Engineer: A glutamine juts from a helix beside an exposed strand on our target, the beta-barrel assembly machine subunit BamC from Aidingimonas. The binder is a nanobody, and both chains are numbered sequentially, with no antibody scheme.

Target: MKGRFLIPSMLLMLAVTGCTTTPLPEQPRAQVMAVDAGAALQEAALMFADKGYVVRYADADLGRIDAERIGRPAYRVRLEVVEQGDRVLVSFSGRRGSQPIDPVSFDPLLAELQARLGRSP

Starting nanobody: QVQLQESGGGLVQAGGSLRLSCAASGRTDSIYQVGWFRQAPGKEREFVAAIIWSSGSTNYADSVKGRFTISRDNAKNTVYLQMNSLKPEDTAVYYCAALVFPGRYDVYTYWGQGTQVTVSS

Analyst: That glutamine is the target's Q42. The nanobody's CDR3 loop lies against its helix and the neighboring stretch from V55 to D61, while CDR1, CDR2 and the framework gather around target V54 to R56. Every structure and binding effect here is computed, and however plausible, none is measured.

Engineer: Each design is compared with the parent sequence, the best one so far. Do Y32E, F101Y and Y108F make a better or a worse binder?

Analyst: A worse one, by prediction. In CDR1, Y32 rests on target L46 and A49, a nonpolar patch where glutamate finds no lasting hold. In CDR3, Y101 loses the phenylalanine's contact with target Q42, and F108 lacks the hydroxyl to hydrogen-bond with target D61. Any of these could matter.

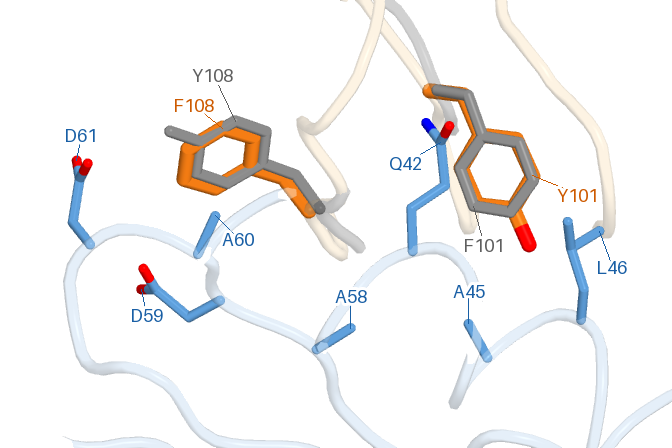
Y108F and F101Y near target Q42, L46 and D61, with old side chains gray, new ones orange and target residues blue. Here and below, any dashes link polar atoms that lie close in one sampled model; a bond that most other predictions lack is treated as absent in the text.

Engineer: Are F101L and T109G likely to hurt the interaction?

Analyst: Yes, they likely do. L101 keeps target A45 and L46 but loses Q42. In CDR3, T109 leans on target Y57 and pairs backbones with A58, whereas glycine does neither. The nanobody shifts, making some new contacts but losing its framework's salt bridge to target R76 and hydrogen bond to R56. We keep the starting sequence.

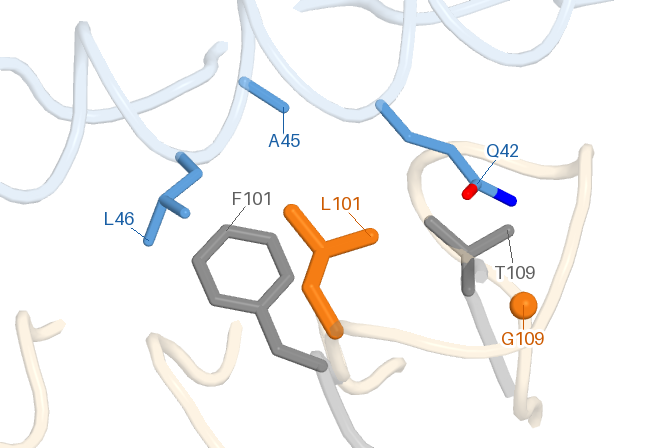
F101L and T109G, with target Q42, A45 and L46 drawn and the old binder laid onto the new pose.

Engineer: After Q33W and Y108K, does the binder attach better?

Analyst: Yes, it is predicted to, and this becomes the parent sequence. In CDR1, tryptophan trades Q33's hydrogen bond to the target's V55 backbone for packing against that residue. K108 only grazes target A58 and D59, giving up the tyrosine's hold on D59 to D61. A positive charge may suit those aspartates, but the contacts don't explain the gain.

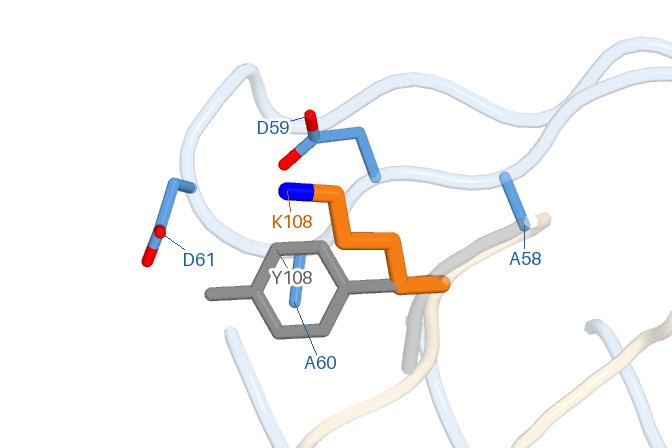
Y108K beside target A58, D59, A60 and D61.

Engineer: Do G103T, V107Y and T109F improve recognition of the target?

Analyst: No, predicted recognition worsens sharply, and no reliable binding position emerges. In the parent sequence, G103's backbone hydrogen-bonds to target Q42, V107 nestles among L41, Q42 and A58, and T109 lies along Y57 and A58. All three CDR3 swaps add bulk, so crowding is a plausible cause.

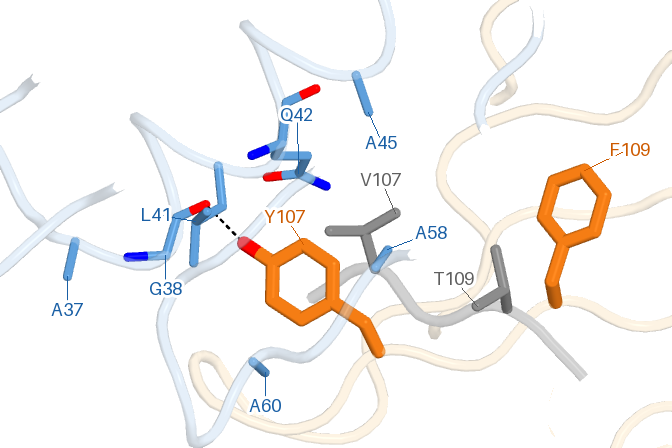
V107Y and T109F with target L41, Q42, A58 and A60.

Engineer: What about L99N with K108A, better or worse?

Analyst: Much worse in the prediction, with the binder's placement left uncertain. L99, early in CDR3, makes a hydrophobic contact with target V55 that polar asparagine would match poorly. Alanine also removes K108's charge near target D59, so I can't separate the two.

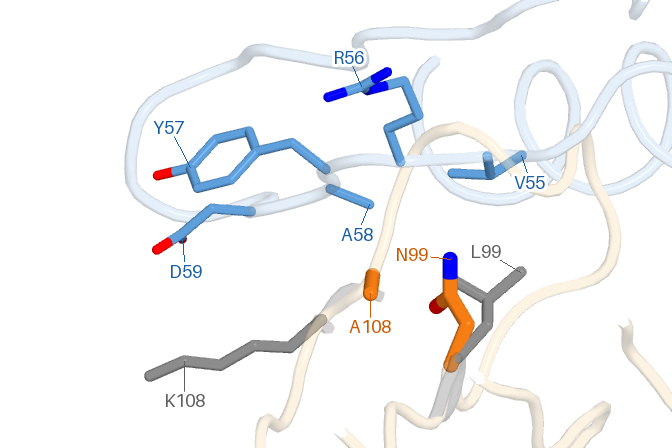
L99N and K108A near target V55 and D59, with the variant laid onto the earlier pose.

Engineer: Would Y105I and D106E hurt?

Analyst: Yes, probably badly, and no dependable complex is modelled. In CDR3, Y105 covers target D36, G38 and A39 at the start of the helix, and the backbones of both Y105 and D106 hydrogen-bond to Q42. A branched isoleucine or a longer acid might upset that arrangement.

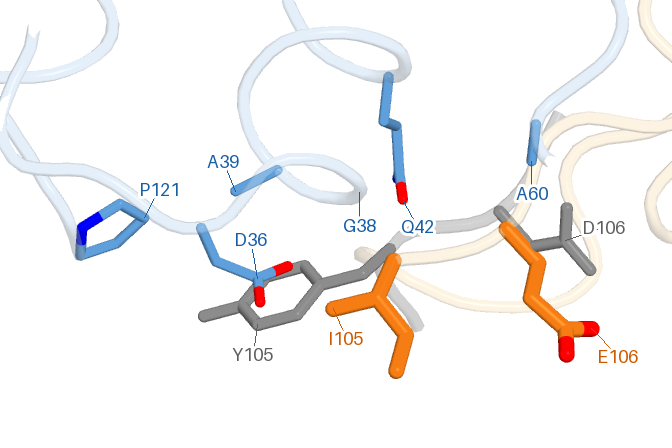
Y105I and D106E with target D36, G38, A39 and Q42.

Engineer: Does the binder attach better with Y105G alone?

Analyst: No, it is expected to attach far less well, and its position becomes unclear. This isolates Y105. Target G38 and A39 offer a flat surface that suits a ring, and glycine presumably leaves it bare while loosening the loop.

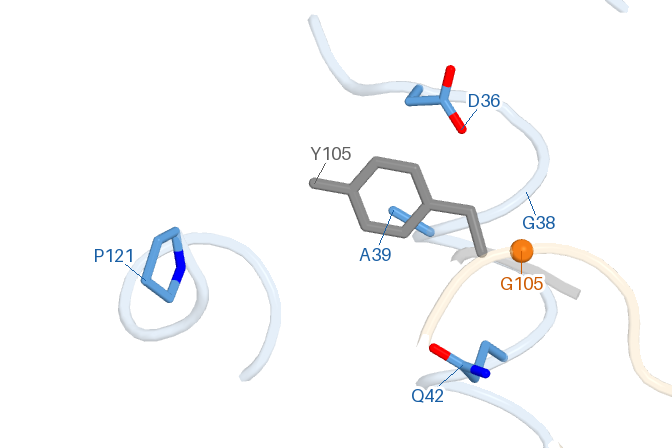
Y105G by target D36, G38 and A39, with the variant laid onto the earlier pose.

Engineer: Does recognition improve with Y32S, F101P and Y105V?

Analyst: No, computed recognition falls steeply, with no trustworthy fit. The swaps remove aromatic rings all along the target helix: Y32 from L46 and A49, F101 from Q42, A45 and L46, and Y105 from the helix's start. Proline may also distort CDR3.

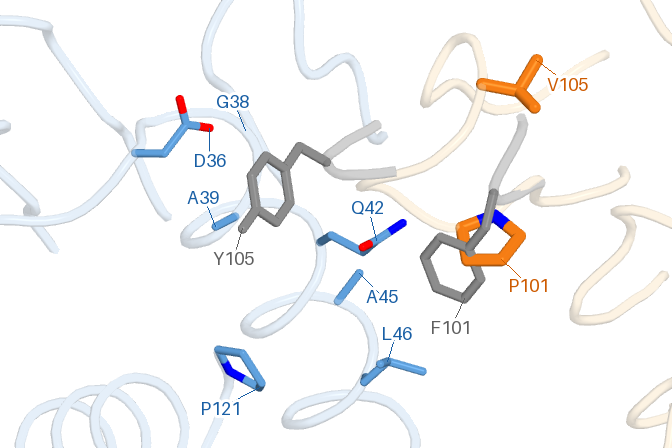
Y105V and F101P along target G38, Q42 and L46, with the variant laid onto the earlier pose.

Engineer: Is Y105L by itself a better or a worse binder?

Analyst: A far worse one, as modelled, again without a settled position. Leucine is sizable and hydrophobic, so that alone seems insufficient over target D36, G38 and A39. I infer that tyrosine's flat shape, or perhaps its hydroxyl, matters.

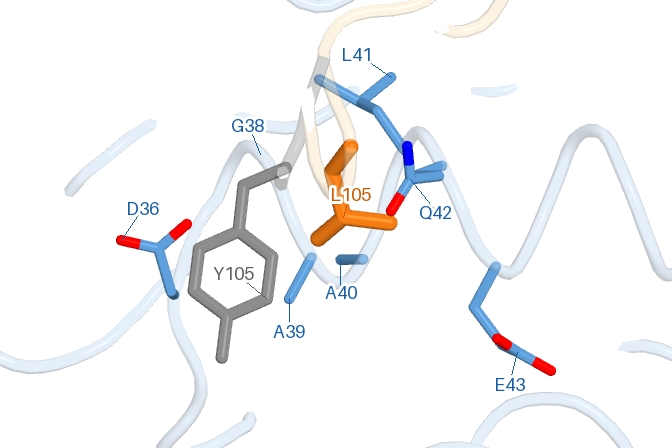
Y105L near target D36, G38 and A39, with the variant laid onto the earlier pose.

Engineer: Are D29S, N59G and T109V likely to harm the interaction?

Analyst: No, they are predicted to help, and all three enter the parent sequence. Position 29 in CDR1 has no stable contact either way, and G59 in CDR2 gives up only a faint brush with target G52 and V54. V109 loses threonine's hydrogen bonds to target A58 but lies across V55, R56 and Y57.

Valine has threonine's shape with a methyl replacing the hydroxyl, which may suit this largely nonpolar surface, though the credit is shared. The gain comes even as Y32 lets go of target A49, and V107 loses Q42 and its backbone bond to A60.

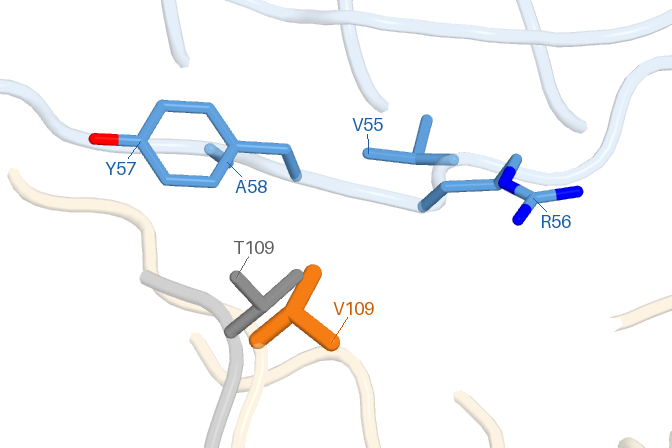
T109V against target V55, R56, Y57 and A58.

Engineer: Does it attach better after D106Q and V109S?

Analyst: No, predicted attachment is much weaker. Q106 keeps the backbone bond to target Q42, and V107 regains contact there, but little S109 comes away from target V55 to Y57. That lost packing is the visible suspect, although removing D106's charge could contribute.

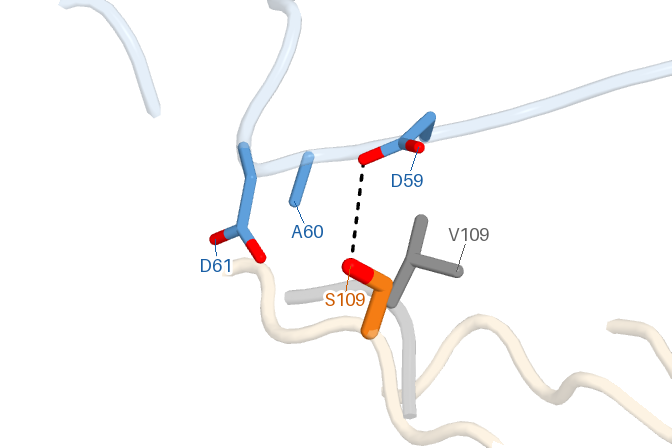
V109S with target D59, A60 and D61, and the old binder laid onto the new pose.

Engineer: Do D106N and V107A improve recognition?

Analyst: No, expected recognition drops greatly, and the binder can't be placed with confidence. Alanine would underfill V107's spot between target L41 and A58. Asparagine could in principle keep D106's backbone bond to Q42, but its lack of charge might alter the loop.

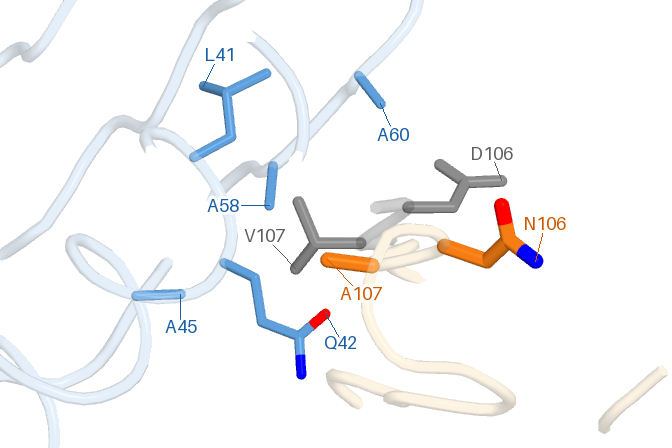
V107A and D106N near target L41, Q42 and A58.

Engineer: Do Y105T and V109N make it better or worse?

Analyst: Far worse, by prediction. T105 reaches only target G38, losing D36 and A39. N109 keeps Y57 and hydrogen-bonds to A58 but leaves V55 and R56. V107 regains its backbone bond to target A60, and K108 forms salt bridges with D59 and D61. Those polar gains apparently can't repay the lost packing.

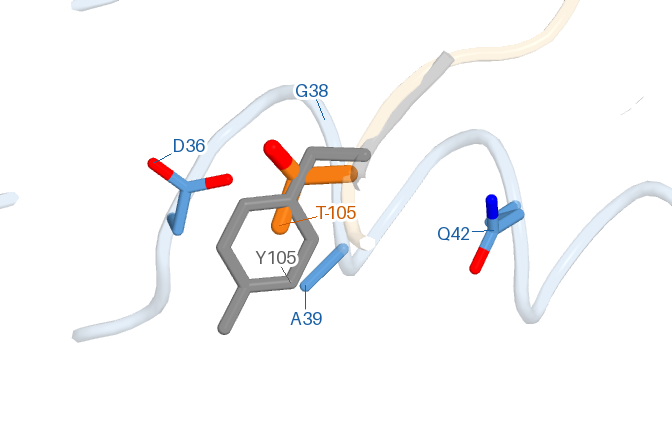
Y105T beside target D36, G38, A39 and Q42.

Engineer: Would Y105V with V107N hurt?

Analyst: Yes, likely a great deal, and no convincing arrangement appears. Valine removes the ring over target G38 and A39, while asparagine brings a polar amide to V107's nonpolar seat by L41 and A58. Since losing Y105 alone is so costly, this says little about position 107.

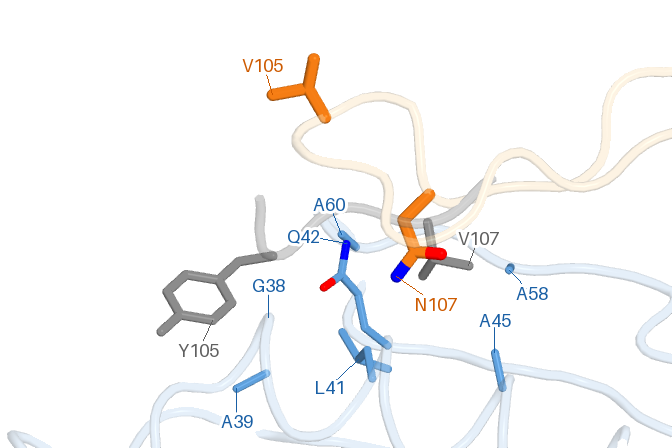
V107N and Y105V near target G38, L41 and A58, with the variant laid onto the earlier pose.

Engineer: Is attachment better after Y32L, L99Y and Y105G?

Analyst: No, it is computed to be far poorer, with the binding position unresolved. The swaps replace Y32's ring on target L46, enlarge L99 against V55 and strip Y105 from the helix's start. Y105G is damaging by itself in an earlier parent sequence, so the other two are hard to judge.

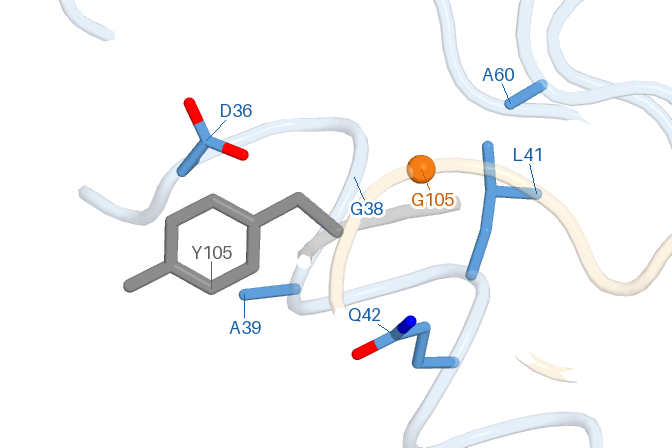
Y105G near target D36, G38 and A39, with the variant laid onto the earlier pose.

Engineer: Does W33Q, restoring the original residue, improve recognition?

Analyst: Yes, predicted recognition improves, and it joins the parent sequence. Tryptophan only packs against target V54 and V55. Glutamine touches A49 and V54 and hydrogen-bonds to the backbone of Y53 and V55, probably a better match for an exposed strand edge.

Nearby, binder Y32 regains target A49 and hydrogen-bonds to D50, and binder A50 meets target V54. This hints that Y108K drove the earlier joint gain with Q33W, though the surrounding sequence differs.

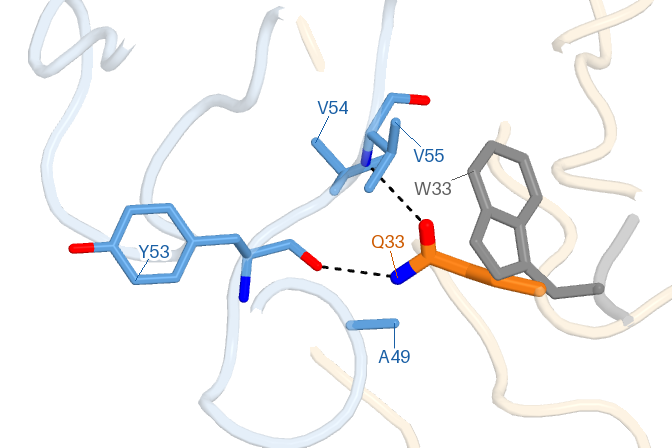
W33Q with target A49, Y53, V54 and V55.

Engineer: Does F101L alone make a better or a worse binder?

Analyst: Neither; predicted binding stays comparable, so F101 remains. Leucine keeps target Q42 and L46 but loses A45. Binder V107 picks up Q42, while Y105 loses its backbone bond to it. A ring seems optional here, which points tentatively to T109G in the earlier pairing.

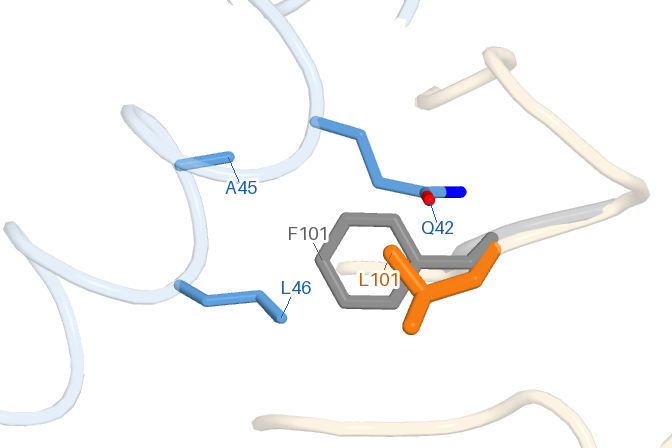
F101L against target Q42, A45 and L46.

Engineer: Which design is best overall?

Analyst: The one carrying D29S, N59G, Y108K and T109V, with Q33 restored. It is predicted to bind far better than the start, with a confidently modelled interface.

Final nanobody: QVQLQESGGGLVQAGGSLRLSCAASGRTSSIYQVGWFRQAPGKEREFVAAIIWSSGSTGYADSVKGRFTISRDNAKNTVYLQMNSLKPEDTAVYYCAALVFPGRYDVKVYWGQGTQVTVSS

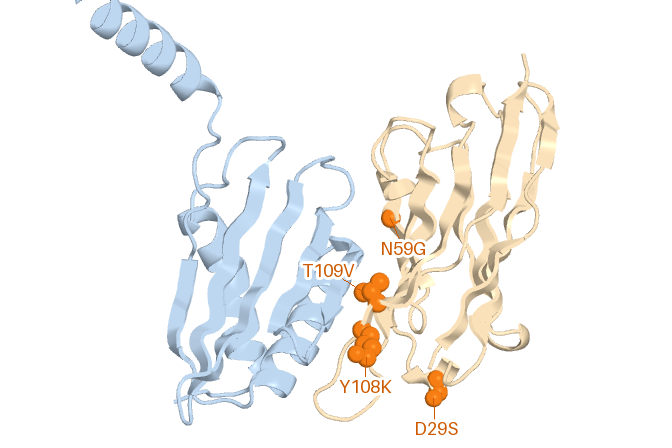
The whole final complex, with the target pale blue, the binder pale orange and side chains that differ from the start as orange spheres.

Engineer: So what does this target want from a binder?

Analyst: Along the helix, the predictions favor tyrosine at binder position 105 over target D36, G38 and A39, and a CDR3 backbone that hydrogen-bonds to Q42 from positions 103, 105 and 106. Position 101 accepts phenylalanine or leucine against target L46. Along the strand, they favor glutamine at 33 to bond with the target backbone, while framework F37 and F47 cover target V54.

On less direct evidence from combined swaps, they favor keeping Y32, G103 and D106, compact hydrophobic side chains at 99, 107 and 109, and lysine at 108 near the target's aspartates. They argue against replacing Y105, adding bulk at 103, 107 and 109 together, or trading nonpolar packing for small or polar side chains, even when new salt bridges appear.